# Designing a minibinder against a GFA family protein

A surface that mixes charged and oily groups poses an awkward chemical problem. On this GFA family protein from a Deltaproteobacteria bacterium, flexible arginine and lysine side chains share the site with aspartates, a nonpolar patch and exposed backbone. A binder has to cover that mixture while compensating each polar group for the water it displaces.

The target sequence was: MAEQTLKGSCLCKSVRYEVSTPFMRFGHCYCSRCRKATGGVRSTNIAVPIAQFRWTQGDNWIKRFDLPEAKSFARQICANCNCPIPHASRDGTRAIVPAGTLDDVPPGKPAAHGHWSSRVPWVEVNESELPCTD

The starting design, a helical minibinder of 91 residues, was: GKKYKFDEDDLDLLQNDLDLTIFYFLKDFPEYAEEFYKQFGELYYSPEQFIKIYKYFLKNRKKLRKSKKFRKYFRKFRKYLRFLLKYLRSQ

The two are predicted to dock like this:
């Protein structure tokens, strides 16, 4: 399939990026860290090899937080608007893109509900449409 | 044997390595990508799917073993399988 390049940005548009297909992973995560990172009931992320990601504007405006007790978890925001933005994995091999910050429609759809057992009990999710995993 | 301490980070790290390994394997061996996606889907590989993926590769390994690059990928798949088996036993 042909490579596709998608554009994304933070809420205030100070930070902008491009990410290219194909994706390694596209899915939801219900773990508590993802809930705290988004302020919602889940995250929805795309992962690509780091070479398929680049900042196009405002990469001096990013603020990163590596959770000290975690081996792999990180969070990154726009320093102006505090919007979640993509981040490099701690080992530098992947870019993790909050799918809701894309300005273009990505090919495909989230393929799974990850860390399903960690979901909050007060929101109903239609799990019959996707695999639920942990 | 010694008691393994499995935390949620260990499983996530190994899953991330699996995702990366499958991605580059299919990029390096594109002649298998179409059949692979038909059998196992795309953009997510559960523990159940990975066991099936590993069995599939074992069954066909003679056709695929000539490449040093293929052998490197298979070592990573085997490492992930060992972790999954230990994890499943600890449940």
């Amino acid at each position: 399939m042909a490579e596709q390049t998608l554009k994304g940005s933070c809420l205030c548009k100070s930070v902008r990026y491009e990410v290219s297909t194909p994706f390694m992973r596209f899915g939801h995560c219900y773990c508590s860290r993802c809930r705290k990172a988004t302020g919602g009931v889940r995250s929805t992320n795309i992962a690509v090899p780091i070479a398929q990601f680049r900042w196009t504007q405002g990469d001096n405006w990013i603020k990163r937080f590596d959770l000290p007790e975690a081996k792999s978890f990180a969070r990154q925001i726009c320093a102006n608007c505090n919007c979640p933005i993509p981040h490099a994995s701690r080992d530098g091999t992947r870019a993790i893109v909050p799918a809701g910050t894309l300005d273009d429609v990505p090919p495909g759809k989230p393929a799974a509900h990850g860390h399903w057992s960690s979901r909050v009990p007060w929101v109903e999710v239609n799990e019959s449409e996707l695999p639920c995993t942990d | 044997g010694k008691k393994y301490k499995f935390d949620e980070d260990d499983l996530d790290l190994l899953q991330n390595d699996l995702d990366l390994t499958i991605f580059y394997f299919l990029k390096d061996f594109p002649e298998y990508a179409e059949e692979f996606y038909k059998q196992f889907g795309e953009l997510y590989y559960s523990p159940e799917q990975f066991i099936k993926i590993y069995k599939y590769f074992l069954k066909n390994r003679k056709k695929l073993r000539k490449s040093k690059k293929f052998r490197k990928y298979f070592r990573k798949f085997r490492k992930y399988l060992r972790f999954l088996l230990k994890y499943l036993r600890s449940q």

All structures and binding outcomes described here came from computation, and none was measured. Each variant was made from the best design so far, and its swaps were carried forward only if it did better. Target residues are labelled as such, and all others belong to the binder.

In the starting model, helix 1 ran from target R33, K71 and H115 at one end, past target R25 and R94, to target M24 and P49 at the other. A binder loop carrying L43 and Y44 lay alongside it, reaching from target F23 to target T133.

## Helix 1 and the charged surface

The first variant, E8→R near the start of helix 1, left predicted binding about the same. The glutamate had no persistent partner, whereas the arginine lay against target H115 and hydrogen-bonded to target H115 and S118. Exposed hydrogen bonds may barely repay the cost of ordering a long side chain, and the swap was not kept.

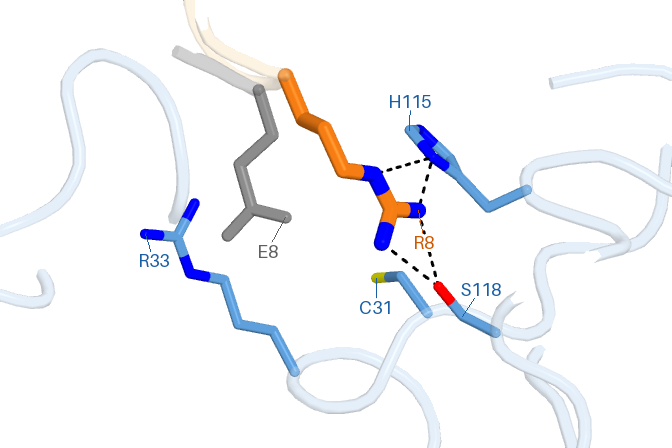
E8→R is shown with the old side chain in gray, the new one in orange, and target C31, R33, H115 and S118 in blue. The close-ups each come from a single predicted structure, whose polar contacts are dashed; a bond that most other predictions lack is treated as absent in the text.

With N16→Y/D19→F, in the middle of the helix, predicted binding was much weaker. N16 had hydrogen-bonded to target R94, and D19 had formed a salt bridge with target R25. The tyrosine merely rested on those arginines, the phenylalanine only grazed target M24 and R25, and L13 came away from target K71. Rings were apparently a poor exchange for polar groups here, though the loss could not be assigned to either swap.

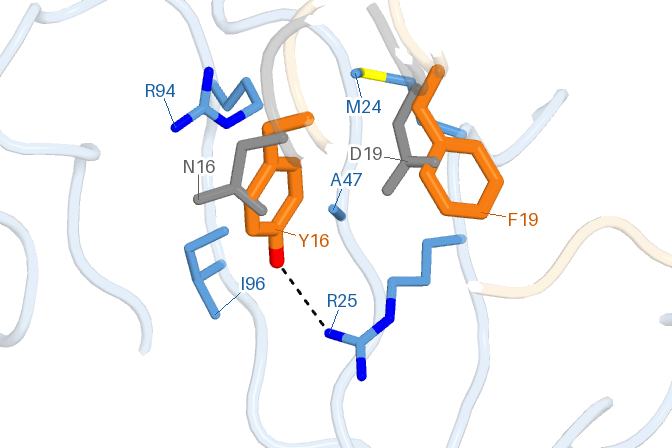
N16→Y/D19→F is shown with target M24, R25, A47, R94 and I96.

E8→Q/N16→D outperformed the starting design in silico and became the best design so far. Q8 settled against target H115, which the glutamate had not engaged, and D10 added packing against target K71. Where N16 had offered a hydrogen bond, D16 formed salt bridges with target R25 and R94. Aspartate is almost the same shape as asparagine, so it can bring charge to these arginines without needing more room. That was a plausible source of the gain, although Q8 may have shared in it.

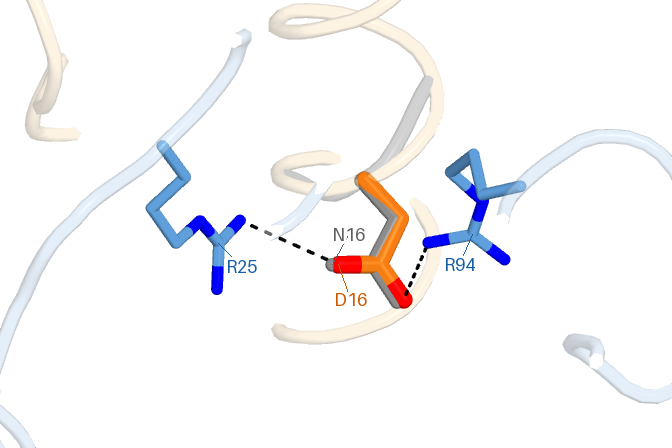
N16→D is shown with target R25 and R94.

D10→S/L13→A, on neighboring turns of helix 1, was computed to be strongly unfavorable. Both original side chains had pressed against target K71, with D10 also pairing with its charge and L13 extending to target S72. Serine offered the lysine only a hydrogen bond, and alanine scarcely reached target S72. A lysine has a hydrocarbon stem as well as a charged tip, and this variant probably served both less well.

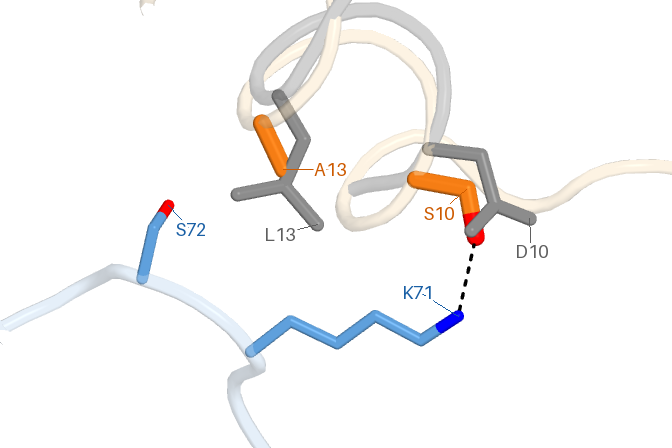
D10→S/L13→A is shown with target K71 and S72.

## Helix 2, behind the contact face

Predicted binding was stronger with A33→K in helix 2, and this swap was carried forward alongside Q8 and D16. Neither alanine nor lysine made lasting contact with the target. Elsewhere, K5 gained a backbone hydrogen bond to target K71, Y44 met target G114 and P47 met target D134, while Y24 left target P49. A small adjustment of the fold or its seating may have been responsible, but no direct contact explained the gain.

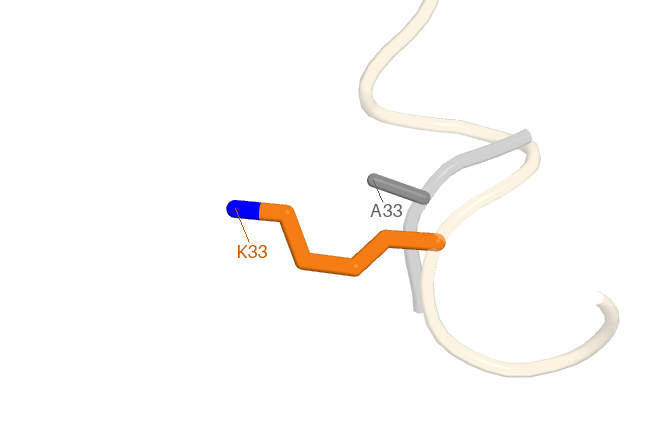
A33→K is shown with no target residue near enough to be drawn.

## Along helix 1 to the nonpolar patch

D9→Y, early in helix 1, underperformed the best design so far in silico. The aspartate had formed a salt bridge with target R33 while lying against target K71 and hydrogen-bonding to its backbone. Tyrosine lay instead on target C31, R33 and H115. Although Q8 and D12 gained contact with target H115, K5, D7 and D10 each lost an interaction with target K71. The new packing seemingly could not make up for a looser hold on that target loop.

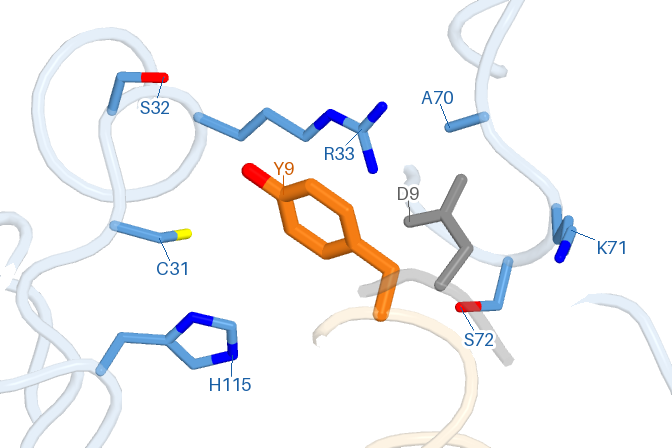
D9→Y is shown among target residues including C31, R33, K71 and H115.

For D9→S/D16→K, predicted binding was far weaker. The model could not place this binder reliably, so no new contacts could be read from it. The swaps removed the carboxylates that had paired with target R33, R25 and R94, and introduced a positive charge where D16 had faced arginines. Lost attraction combined with repulsion was a reasonable guess at the cause.

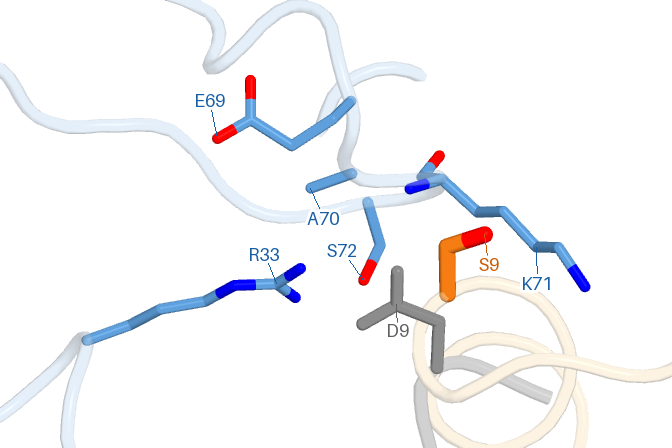
D9→S is shown with the variant laid onto the earlier design's pose, near target R33, E69, A70, K71 and S72.

The binder swaps F23→M/Y44→E, one late in helix 1 and one in the loop, were together computed to be highly unfavorable. Methionine stayed on the nonpolar patch, keeping target M24 and P49 and exchanging target P22 for target F23. Glutamate found no stable partner, whereas Y44 had spread across target R25, A112, G114 and T133. L13, Q15 and L43 also lost packing. The contacts pointed toward the missing tyrosine ring, but the methionine could have contributed too.

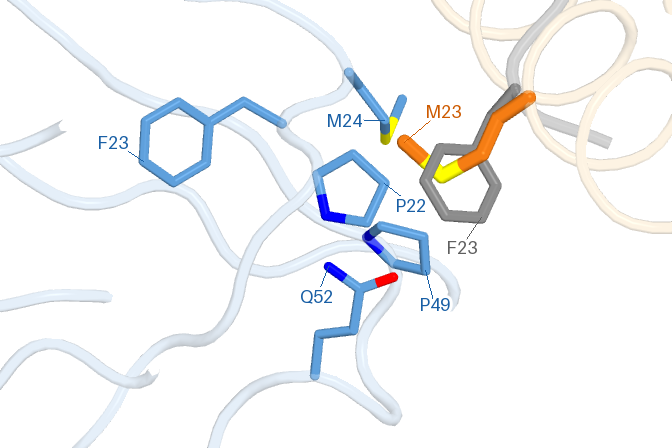
The binder's F23→M is shown with target P22, F23, M24, P49 and Q52.

D16→N/D19→M weakened predicted binding. Asparagine returned to hydrogen-bonding with target R94, and methionine lay against target M24 and R25, so both positions still touched the target. What had gone were the salt bridges from D16 to target R25 and R94 and from D19 to target R25. This suggested that the middle of the helix benefits from negative charge as well as fit.

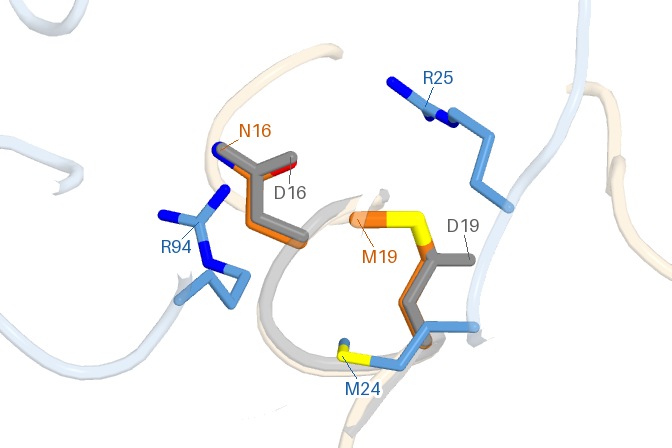
D16→N/D19→M is shown with target M24, R25 and R94.

## The binder loop and the flanks of the site

In the loop, L43→G was computed to be unfavorable. Leucine had rested on target F23 while its backbone hydrogen-bonded to the backbone of target F26. Glycine kept neither interaction and only brushed target R25 and A112, while Y44 traded target T133 for target G27. Glycine can form the same backbone bond in principle, so the leucine side chain probably helped hold the loop in position for it.

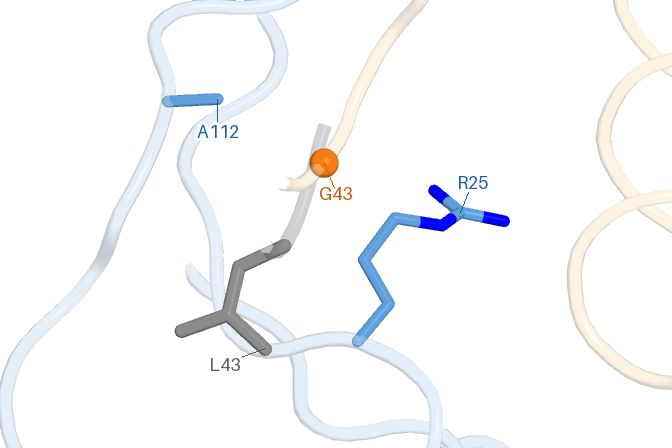
L43→G is shown with the old binder laid onto the new pose, beside target R25 and A112.

Next door, Y44→H made little difference to predicted binding, and tyrosine was retained. Histidine covered less of the surface, but it stayed against target A112 and hydrogen-bonded to target T133, while E48 lost its own bond to that threonine. Set beside the earlier glutamate, this hinted that a flat ring suits the position, even a smaller one.

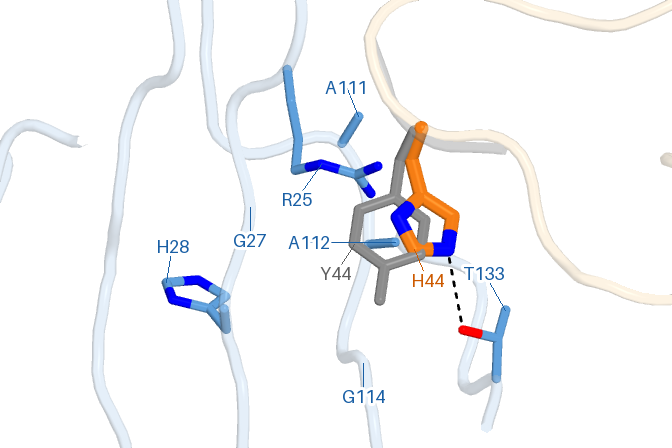
Y44→H is shown among target residues including R25, A112, G114 and T133.

The variant D9→E/E48→N, which altered helices 1 and 3, underperformed in silico. Glutamate preserved the aspartate's bonds to target R33 and K71 and also touched target A70. N48 gave up the hydrogen bond that E48 had made to target T133. The loop loosened as well, with L43 leaving target F23 and F26 and Y44 leaving target G114. That loosening may account for the result, though either swap could have caused it.

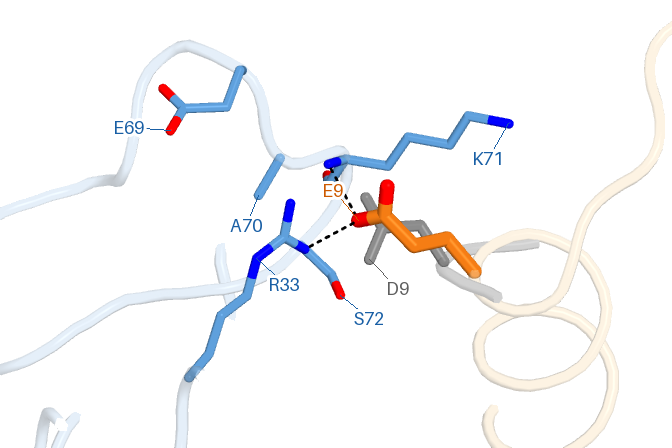
D9→E is shown with target R33, E69, A70, K71 and S72.

L43→A gave weaker predicted binding. Alanine made only glancing contact with target A111, and the leucine's packing on target F23 and backbone bond to target F26 were again lost. Since alanine is much less flexible than glycine, the missing bulk seemed a better explanation for both results than a floppy backbone alone.

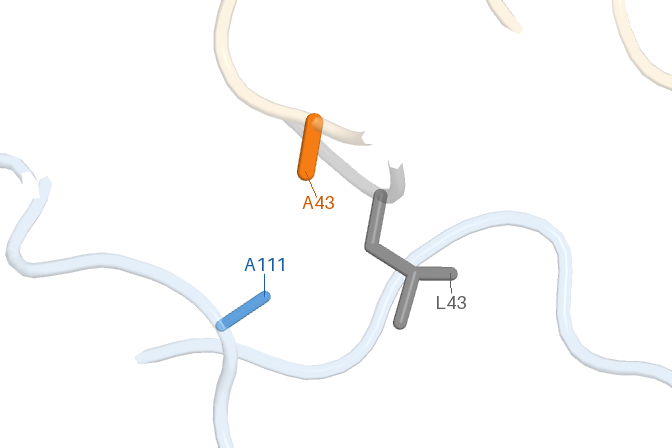
L43→A is shown with the old binder laid onto the new pose, beside target A111.

Out on helix 4, Y73→W was computed to be unfavorable. Tyrosine had only skimmed target T93, and tryptophan made no consistent contact. The losses appeared elsewhere, between K5 and target K71, Q15 and target R25, and L20 and target R94. The larger ring may have disturbed how the binder sat, but the local contacts did not explain the result.

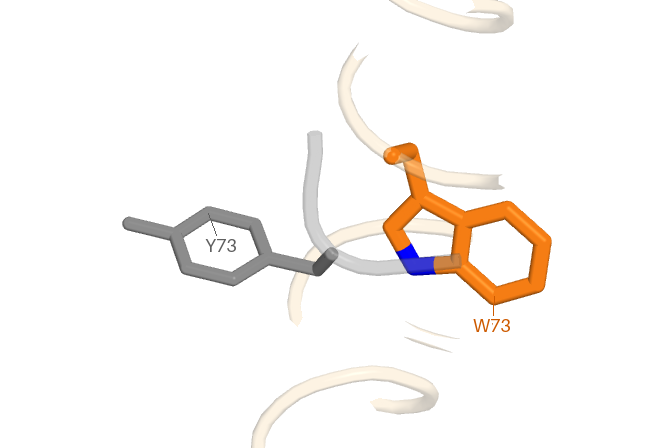
Y73→W is shown with the old binder laid onto the new pose and no target residue within drawing distance.

Predicted binding fell with D12→Q/L43→I. In helix 1, D12 had hydrogen-bonded to target H115, whereas glutamine hardly reached target S72 and H115. In the loop, isoleucine leaned on target R25 in place of the leucine's contacts with target F23 and F26. Isoleucine matches leucine in size but branches closer to the backbone, so shape may matter here too, although the change at position 12 left that uncertain.

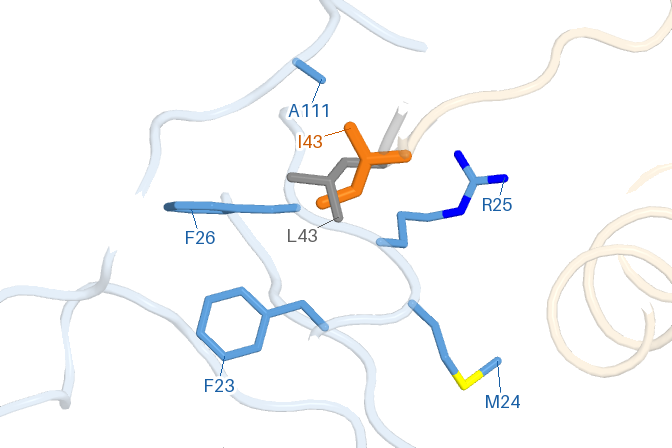
L43→I is shown with target F23, M24, R25, F26 and A111.

## Around target R94 and K71

L13→H/D16→W, both on the contact face of helix 1, underperformed by a wide margin in silico. Histidine abandoned the leucine's place against target K71 and S72 and just grazed target D91. Tryptophan lay on target S72 and R94 but could not replace the aspartate's salt bridges. Q15 and Y44 also came off target R25, and L20 off target R94. Lost charge pairing and a poorer fit probably acted together.

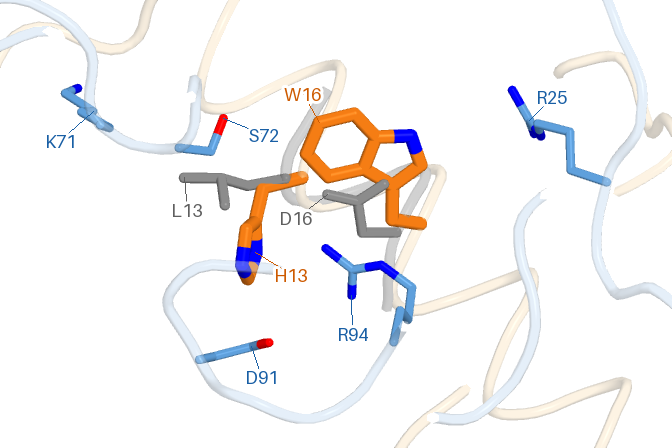
L13→H/D16→W is shown with target R25, K71, S72, D91 and R94.

One turn further along, L20→F was computed to be roughly neutral and was not adopted. Phenylalanine kept the leucine's contacts with target M24 and R94 and added target P49 and T93. Meanwhile, target D91 lost both its salt bridge with K76 and its unfavorable closeness to D17. These gains and losses may simply have cancelled.

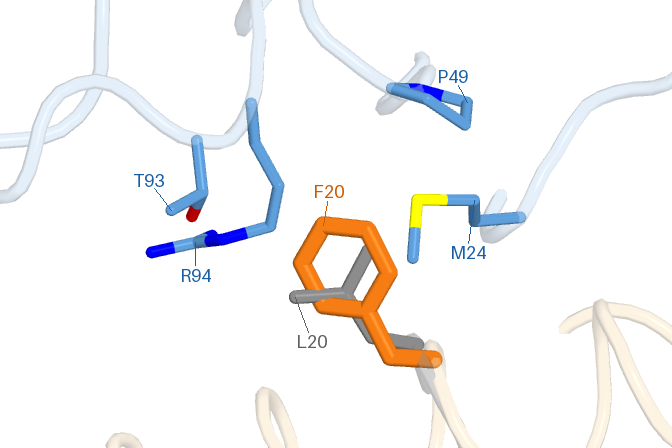
L20→F is shown with target M24, P49, T93 and R94.

The single swap D16→A made predicted binding weaker. Alanine still touched target R94, but the salt bridges with target R25 and R94 were gone, and no other contacts changed. This was the cleanest evidence that the aspartate itself contributed, most likely through its charge.

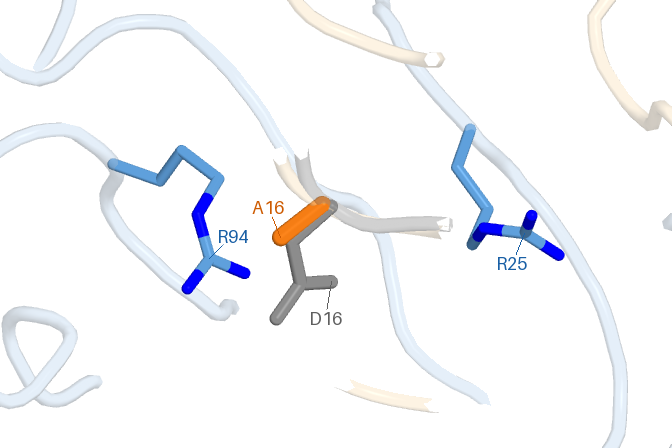
D16→A is shown with target R25 and R94.

D7→S, in the loop leading into helix 1, underperformed in silico. The aspartate had formed a salt bridge with target K71, and serine found nothing to hold. K5 and D10 also lost interactions with that lysine, and L13 slipped off target S72. D7 therefore appeared to help seat this whole end of the helix.

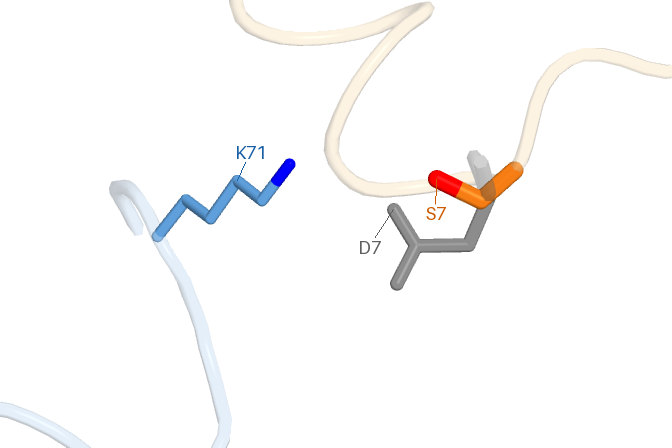
D7→S is shown with target K71.

## The interface as a whole

The best design overall carried E8→Q/N16→D/A33→K. Its predicted binding was much stronger than that of the starting design, and its interface was modelled with confidence.

Its sequence was: GKKYKFDQDDLDLLQDDLDLTIFYFLKDFPEYKEEFYKQFGELYYSPEQFIKIYKYFLKNRKKLRKSKKFRKYFRKFRKYLRFLLKYLRSQ

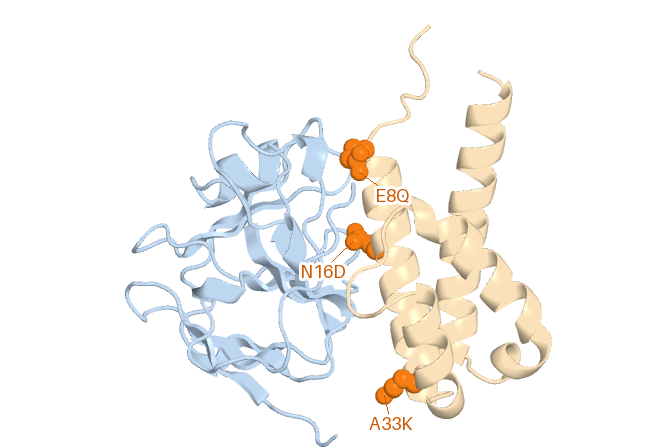
The final complex is shown with the target in pale blue, the binder in pale orange, and the side chains that differ from the start as orange spheres.

The predictions favored an acidic helix matched to the target's basic side chains. Single swaps supported aspartate at position 7 for target K71, at position 9 for target R33 and the backbone of target K71, and at position 16 for target R25 and R94. D10, D12 and D19 fitted the same pattern, although they were changed only in pairs of swaps. Glutamine at position 8 came with a gain that it may or may not have caused, and lysine at position 33 helped without any lasting contact of its own.

Beside those charges, the predictions favored well-fitted packing. Leucine at position 43, against target F23, did better than smaller residues, and paired swaps were consistent with keeping L13 against target K71 and the binder's F23 on the nonpolar patch. Position 20 accepted leucine or phenylalanine, and position 44 accepted tyrosine or histidine. The changes to avoid, by these predictions, were replacing the interface aspartates with neutral, aromatic or positive side chains, trimming L43, enlarging Y73 to tryptophan and, probably, removing the ring at position 44.